The target is an Asp23/Gls24 family envelope stress response protein from Bacillota.

Target sequence: MKEFVGGSCYVANEVIDTVIAQAAAKVEGVSQVRGYDAKNGRLKSHYDKLIQTESQDGHLITALTLSVSRDAVIKDVVYQAQVAIKEEVESMFGLVCDRVDVVVI

Starting binder sequence: GVPVIPFRFRADDAEAFRAYITRLITALVAAAALVARASGRRITVRLVFTDEDGDTVTVEFEFTRDPDDPDTVHIRVRERPRSN

Nothing here comes from a binding experiment: every structure and every effect is a prediction.

Q: What does Phe7Ser do in the binder's first strand?

A: It is predicted to destabilize the complex, so the starting design remains the template, the best design so far. Phe7 lies against the target's Gly6, Gly7 and Ser8, with a backbone hydrogen bond to Gly7. Serine gives up that packing and bonds to the backbone of Cys9 instead. Glycines leave a flat, exposed surface, which a broad ring probably covers better.

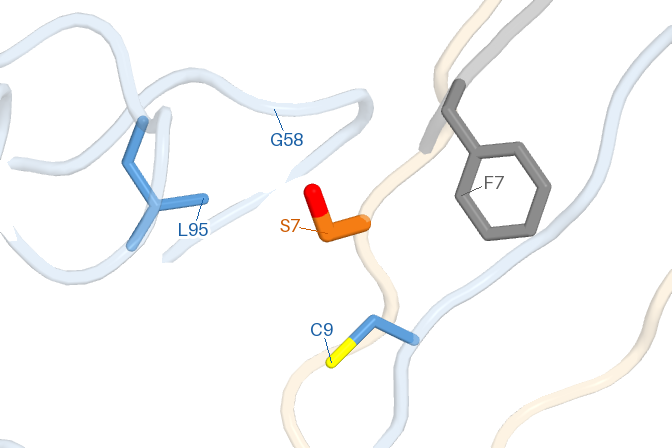
Phe7Ser, overlaid near target Cys9, Gly58 and Leu95, with the old side chain gray, the new one orange and target residues blue. Each close-up shows one of several predicted models, with close polar atoms joined by dashes; the text goes by what most predictions agree on, which may be fewer bonds.

Q: How does Arg8Asn, next along the strand, fare?

A: Predicted affinity is about the same, and the template stays. Both side chains only graze the target's Val5 and Gly6, so the arginine's length and charge seem to contribute little.

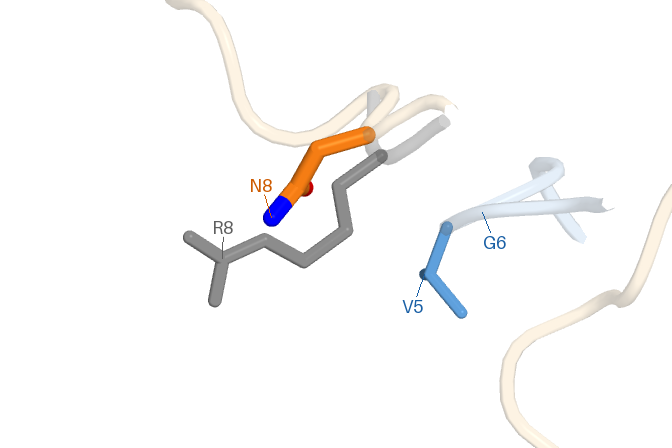
Arg8Asn beside target Val5 and Gly6.

Q: What about Ile5Leu in the first strand with Ala27Leu in the helix?

A: Predicted affinity decreases, and neither is kept. Ile5 forms a backbone hydrogen bond with the target's Cys9 and nestles against Phe93 and Leu95. Leucine loses all of this and meets Ile16 instead, while position 27 touches the target's Met92 either way. The contacts point toward position 5, though the pair cannot be separated.

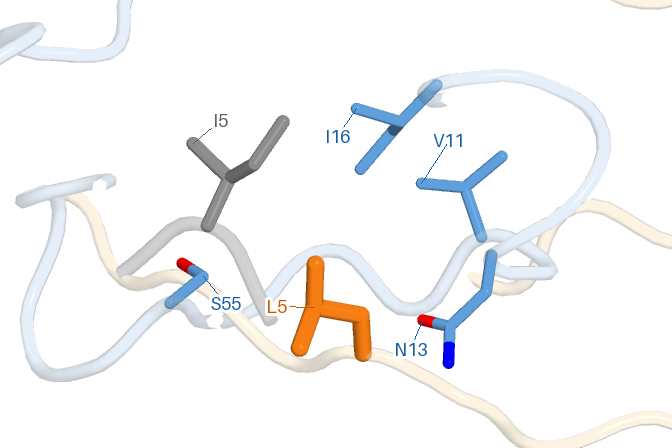
Ile5Leu, overlaid near target Val11, Asn13, Ile16 and Ser55.

Q: What follows from Pro6Lys in the first strand plus Ala38Pro in the helix?

A: The predicted stability of the complex hardly changes, and the template is retained. Lys6 trades proline's contacts with the target's Asp57 and Gly58 for contact with Tyr10 and a hydrogen bond from its backbone to Ser55. Pro38 preserves alanine's interactions with the target's Arg42 and adds Gly41. Gains and losses may simply balance.

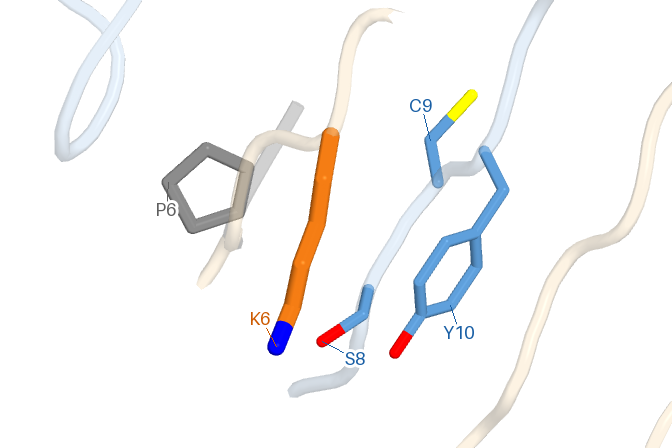
Pro6Lys, overlaid near target Ser8, Cys9 and Tyr10.

Q: How does Phe7Gln combine with the helix mutation Leu28Phe?

A: Predicted affinity is much lower, and both are dropped. Like serine, Gln7 leaves the target's glycine stretch and bonds to the Cys9 backbone. Phe28 meets the same target residues as leucine: Cys9, Val11 and Phe93. Losing the ring at position 7 probably hurts, and extra bulk at 28 may add to the cost.

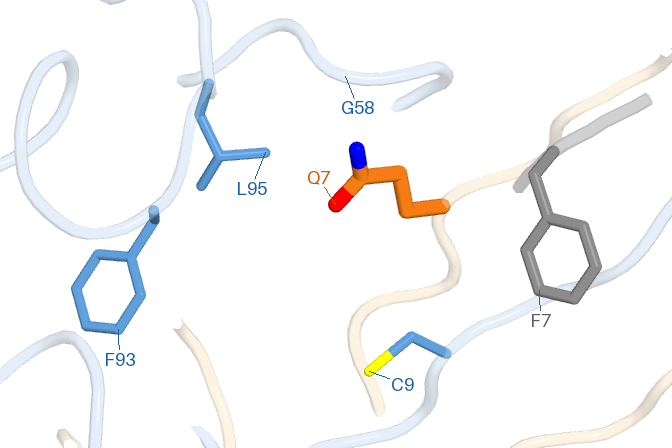
Phe7Gln, overlaid near target Cys9, Gly58, Phe93 and Leu95.

Q: What happens with Arg23Ser in the helix and Val48Thr in the second strand?

A: This variant is predicted to destabilize the complex and is set aside. Arg23 reaches the backbone of the target's Ser91 with a hydrogen bond, whereas the short serine makes no lasting contact. Thr48 keeps valine's backbone bond to the target's Ser8 but loses its nonpolar contact with Tyr10. Either loss could be responsible.

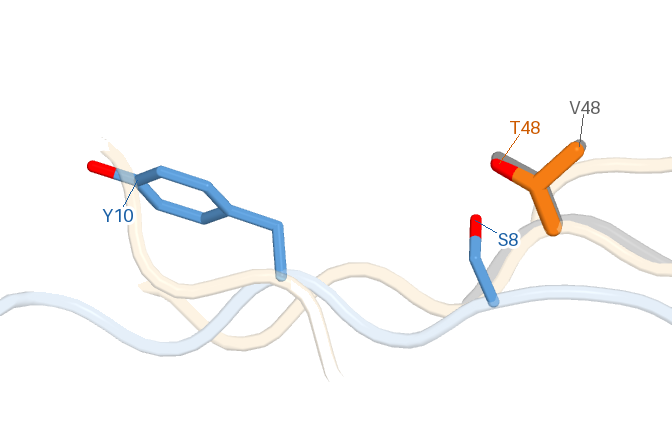
Val48Thr beside target Ser8 and Tyr10.

Q: What if Phe7Met is paired with Leu28Tyr?

A: Predicted affinity falls, leaving the template unchanged. Methionine is hydrophobic, yet it only brushes the target's Gly7, Ser8 and Cys9, and the backbone bond to Gly7 disappears. Tyr28 retains leucine's partners and adds a hydrogen bond to the target's Phe93 backbone. That does not rescue the pair, which suggests position 7 needs a flat shape as well as nonpolar character.

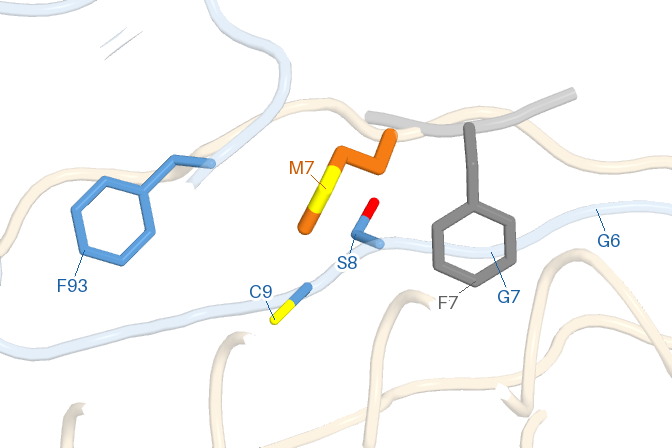
Phe7Met beside target Gly6, Gly7, Ser8, Cys9 and Phe93.

Q: What is the effect of Val35Leu in the helix?

A: Predicted affinity decreases sharply, so valine stays. Val35 fits against Glu14, Val15 and Thr18 on a target helix. Leucine loses Thr18, and farther away the binder's Gly1 and Pro3 lose contacts with the target's Asn13 and Ile16. This spot seems to have room for a compact side chain, and a longer one may disturb how the whole binder sits.

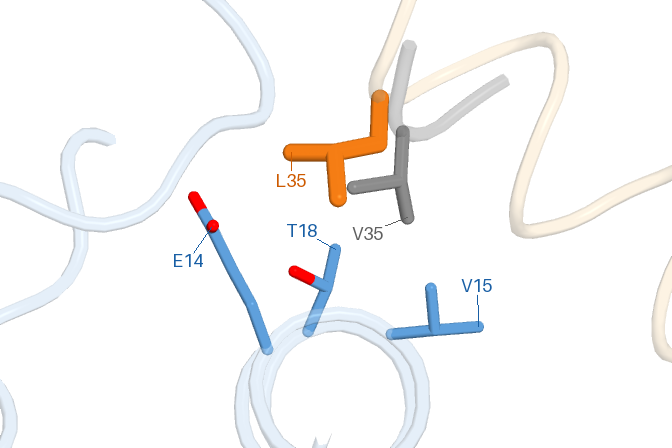
Val35Leu beside target Glu14, Val15 and Thr18.

Q: How do Ile5Val and Val48Tyr, one in each of the first two strands, work together?

A: They are predicted to destabilize the complex severely and are not adopted. One carbon shorter than isoleucine, Val5 loses the target's Phe93 and the Cys9 backbone bond, and only skims Leu95. Tyr48 still bonds to the target's Ser8 backbone but no longer rests against Tyr10. Hydrophobic contact thins at both sites, so either or both may be to blame.

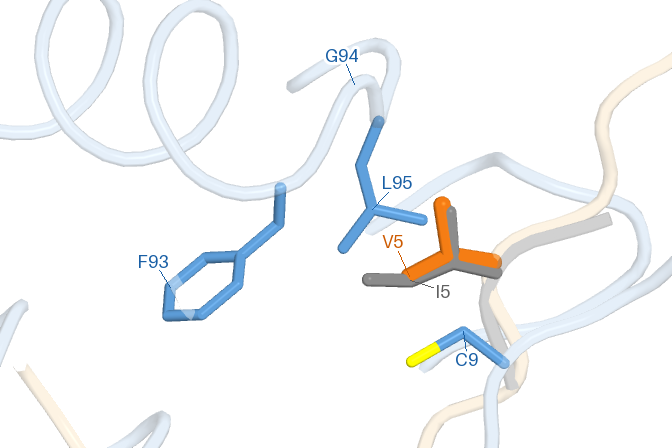
Ile5Val beside target Cys9, Phe93, Gly94 and Leu95.

Q: What does Phe49Ile do in the second strand?

A: Predicted affinity is essentially unchanged, and Phe49 stays in the template. Isoleucine contacts the target's Phe4 just as phenylalanine does, although the binder's first strand rearranges its backbone bonds. A sizeable aliphatic group appears to serve as well as a ring here.

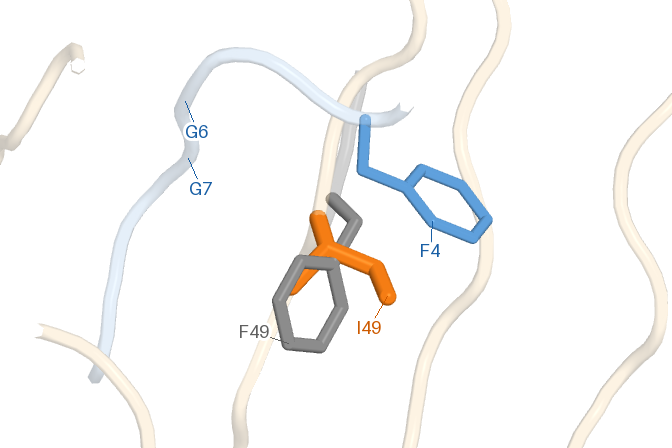
Phe49Ile beside target Phe4, Gly6 and Gly7.

Q: And Asp51Glu, farther along that strand?

A: Predicted affinity is lower, so aspartate remains. Asp51 lies against the target's Lys2 and Phe4. The longer glutamate keeps Phe4 and forms a salt bridge with Lys2, while the binder's Arg23 loses its bond to the target's Ser91. The local contacts do not explain the decline, though the binder's Asp53 already pairs with that lysine in the template, so another partner may add little.

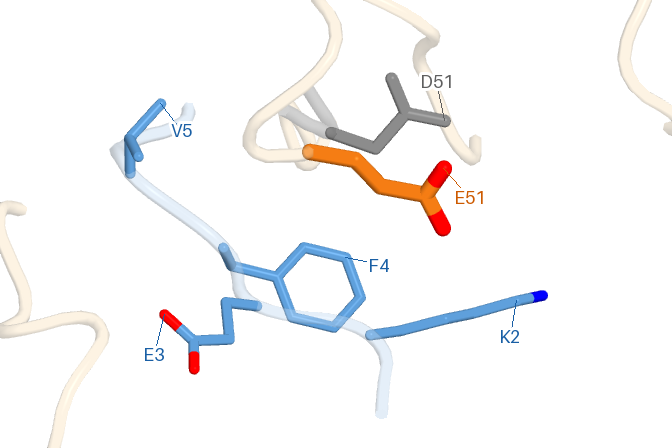
Asp51Glu beside target Lys2, Glu3, Phe4 and Val5.

Q: What comes of Ala31Val in the helix together with Phe49Tyr?

A: The pair is predicted to destabilize the complex and is discarded. Val31 presses against the target's Val15, Val19 and Met92, which alanine only grazes. Tyr49, however, loses the target's Phe4, and the binder shifts position. Either added bulk at 31 or the polar hydroxyl at 49 could drive that movement.

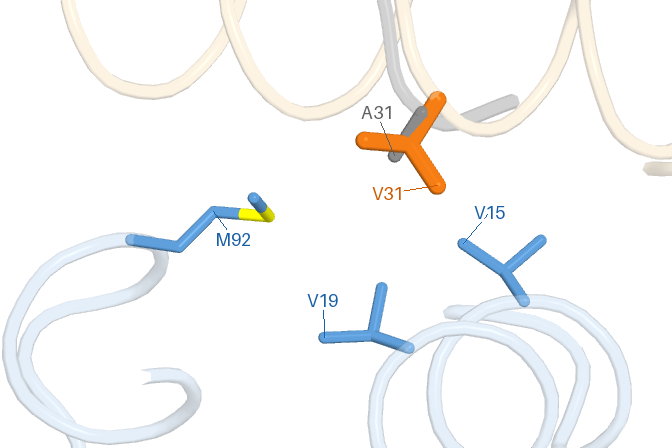
Ala31Val beside target Val15, Val19 and Met92.

Q: How about Val2Ile in the first strand with Phe9Ala in the loop after it?

A: Predicted affinity increases, and this variant becomes the template. Val2 makes only glancing contacts, whereas the longer Ile2 rests on the target's Tyr10. Ala9 gives up the target's Phe4 but keeps its contact and backbone bond with Val5. The binder's Phe17 now meets Phe4, and its Arg18 forms a salt bridge with the target's Glu3. Removing the ring may let the helix settle closer, but neither mutation can be credited alone.

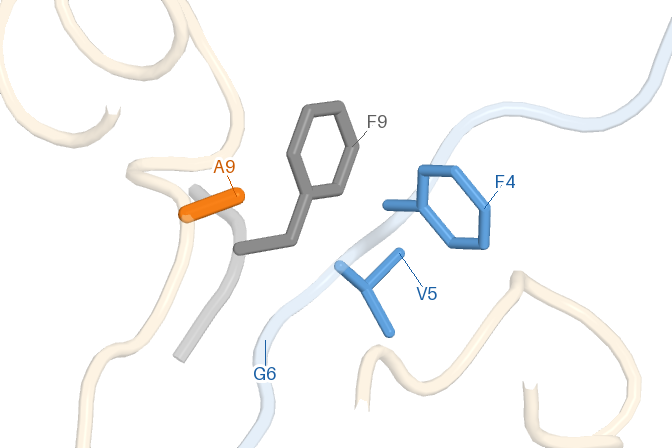
Phe9Ala beside target Phe4, Val5 and Gly6.

Q: On this template, what do Pro6Asn and the second-strand mutation Thr44Ile do?

A: They lower predicted affinity and are left behind. Asn6 exchanges proline's contacts with the target's Asp57 and Gly58 for a hydrogen bond to Ser8, and the binder's Ile5 loses the target's Phe93. Position 44 stays at the fringe of the interface. Since the variant with Lys6 held level, the lost Phe93 contact may matter more than the proline itself.

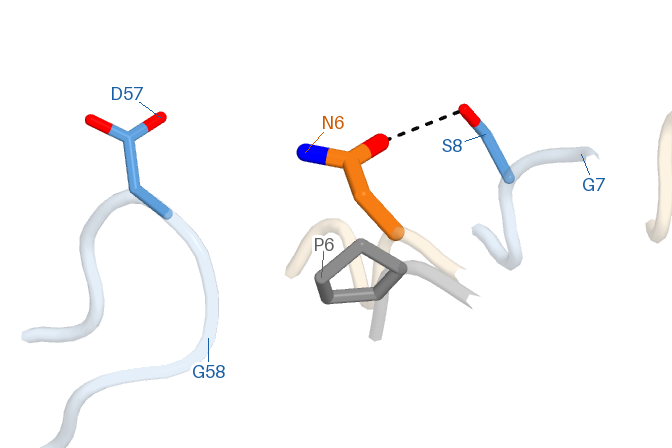
Pro6Asn beside target Gly7, Ser8, Asp57 and Gly58.

Q: What if Ile5Leu comes with the loop mutation Glu52Asp?

A: Predicted affinity drops steeply, and the template stands. Leu5 touches the target's Val11, Ile16 and Leu95 but again loses Phe93 and the Cys9 backbone bond. The shorter Asp52 keeps its backbone bond to the target's Glu3 while losing Lys2. The repeated pattern at position 5 suggests that isoleucine's length and branching both matter, although it is never changed alone.

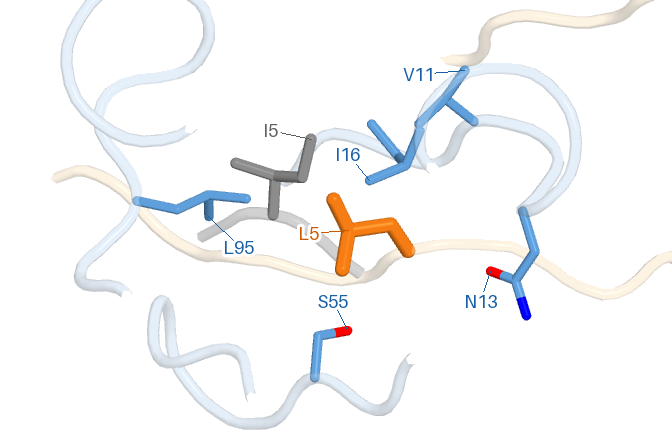
Ile5Leu, overlaid near target Val11, Asn13, Ile16, Ser55 and Leu95.

Q: How does Phe49Thr fare with Val57Leu in the third strand?

A: The variant is predicted to destabilize the complex, so neither carries forward. Both original residues contact the target's Phe4. Thr49 still does, but Leu57 makes no persistent contact, and the binder's Asp51 loses Phe4 too. A smaller, more polar group at 49 and a reshaped one at 57 probably enclose that ring less well.

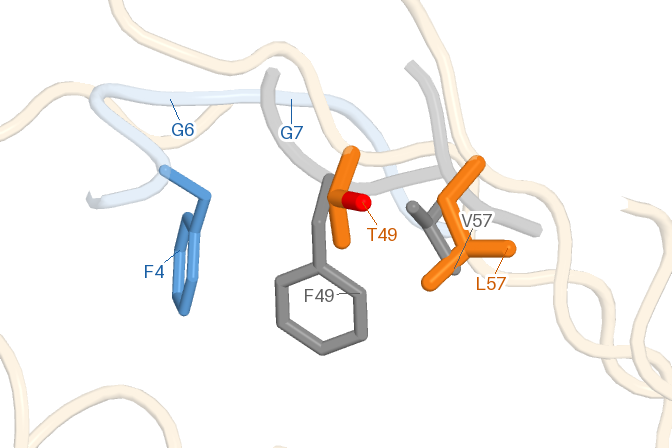
Phe49Thr and Val57Leu beside target Phe4, Gly6 and Gly7.

Q: What does Pro3Thr do in the first strand?

A: It is predicted to stabilize the complex and becomes the new template. Thr3 keeps proline's backbone bond to the target's Val11 and its contacts with Val11 and Ile16. It also hydrogen bonds to Asn13 through both backbone and side chain, which likely explains the gain, since proline has neither a backbone NH nor a hydroxyl. The binder's Gly1 switches to the Asn13 backbone, while the Arg18 salt bridge disappears.

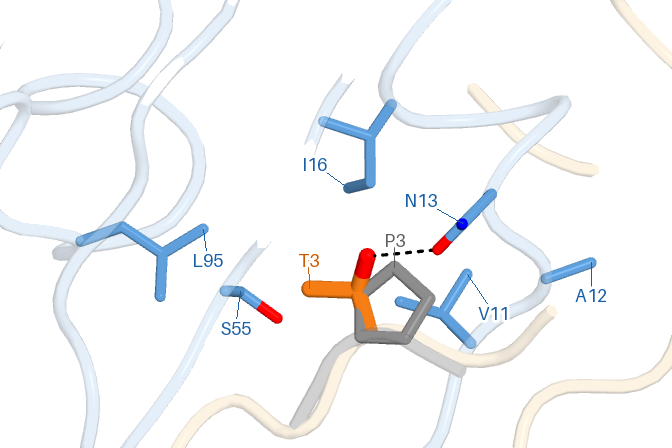
Pro3Thr beside target Val11, Ala12, Asn13, Ile16, Ser55 and Leu95.

The best design overall carries Val2Ile, Pro3Thr and Phe9Ala. Its interface is modelled with confidence, and its predicted affinity is much higher than the starting design's.

Final binder sequence: GITVIPFRARADDAEAFRAYITRLITALVAAAALVARASGRRITVRLVFTDEDGDTVTVEFEFTRDPDDPDTVHIRVRERPRSN

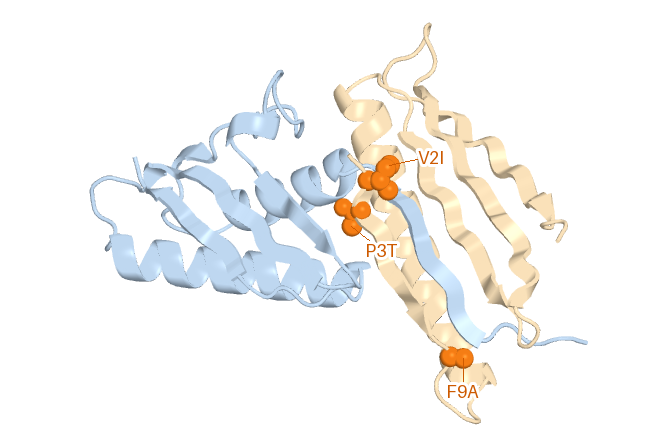
The final complex, with the target pale blue, the binder pale orange and the mutated side chains as orange spheres.

The predictions favor a binder whose first two strands flank the target's extended segment from Glu3 to Val11 and pair with its backbone. On the binder's first strand, they favor a hydrogen-bonding threonine at 3 for the target's Asn13, isoleucine at 5 for Phe93 and Leu95, and phenylalanine at 7 over the glycines. Isoleucine at 2 and alanine at 9 are favored as a pair.

The target's Tyr10 appears to suit the binder's Val48, and its Phe4 a nonpolar surround of Phe17, Val57 and phenylalanine or isoleucine at 49. The binder's helix does best with Arg23 reaching the target's Ser91, Leu28 against its hydrophobic patch and a compact valine at 35. The predictions argue against lengthening residue 35 or 51, removing the ring at 7, or giving up snug nonpolar contact for an extra hydrogen bond.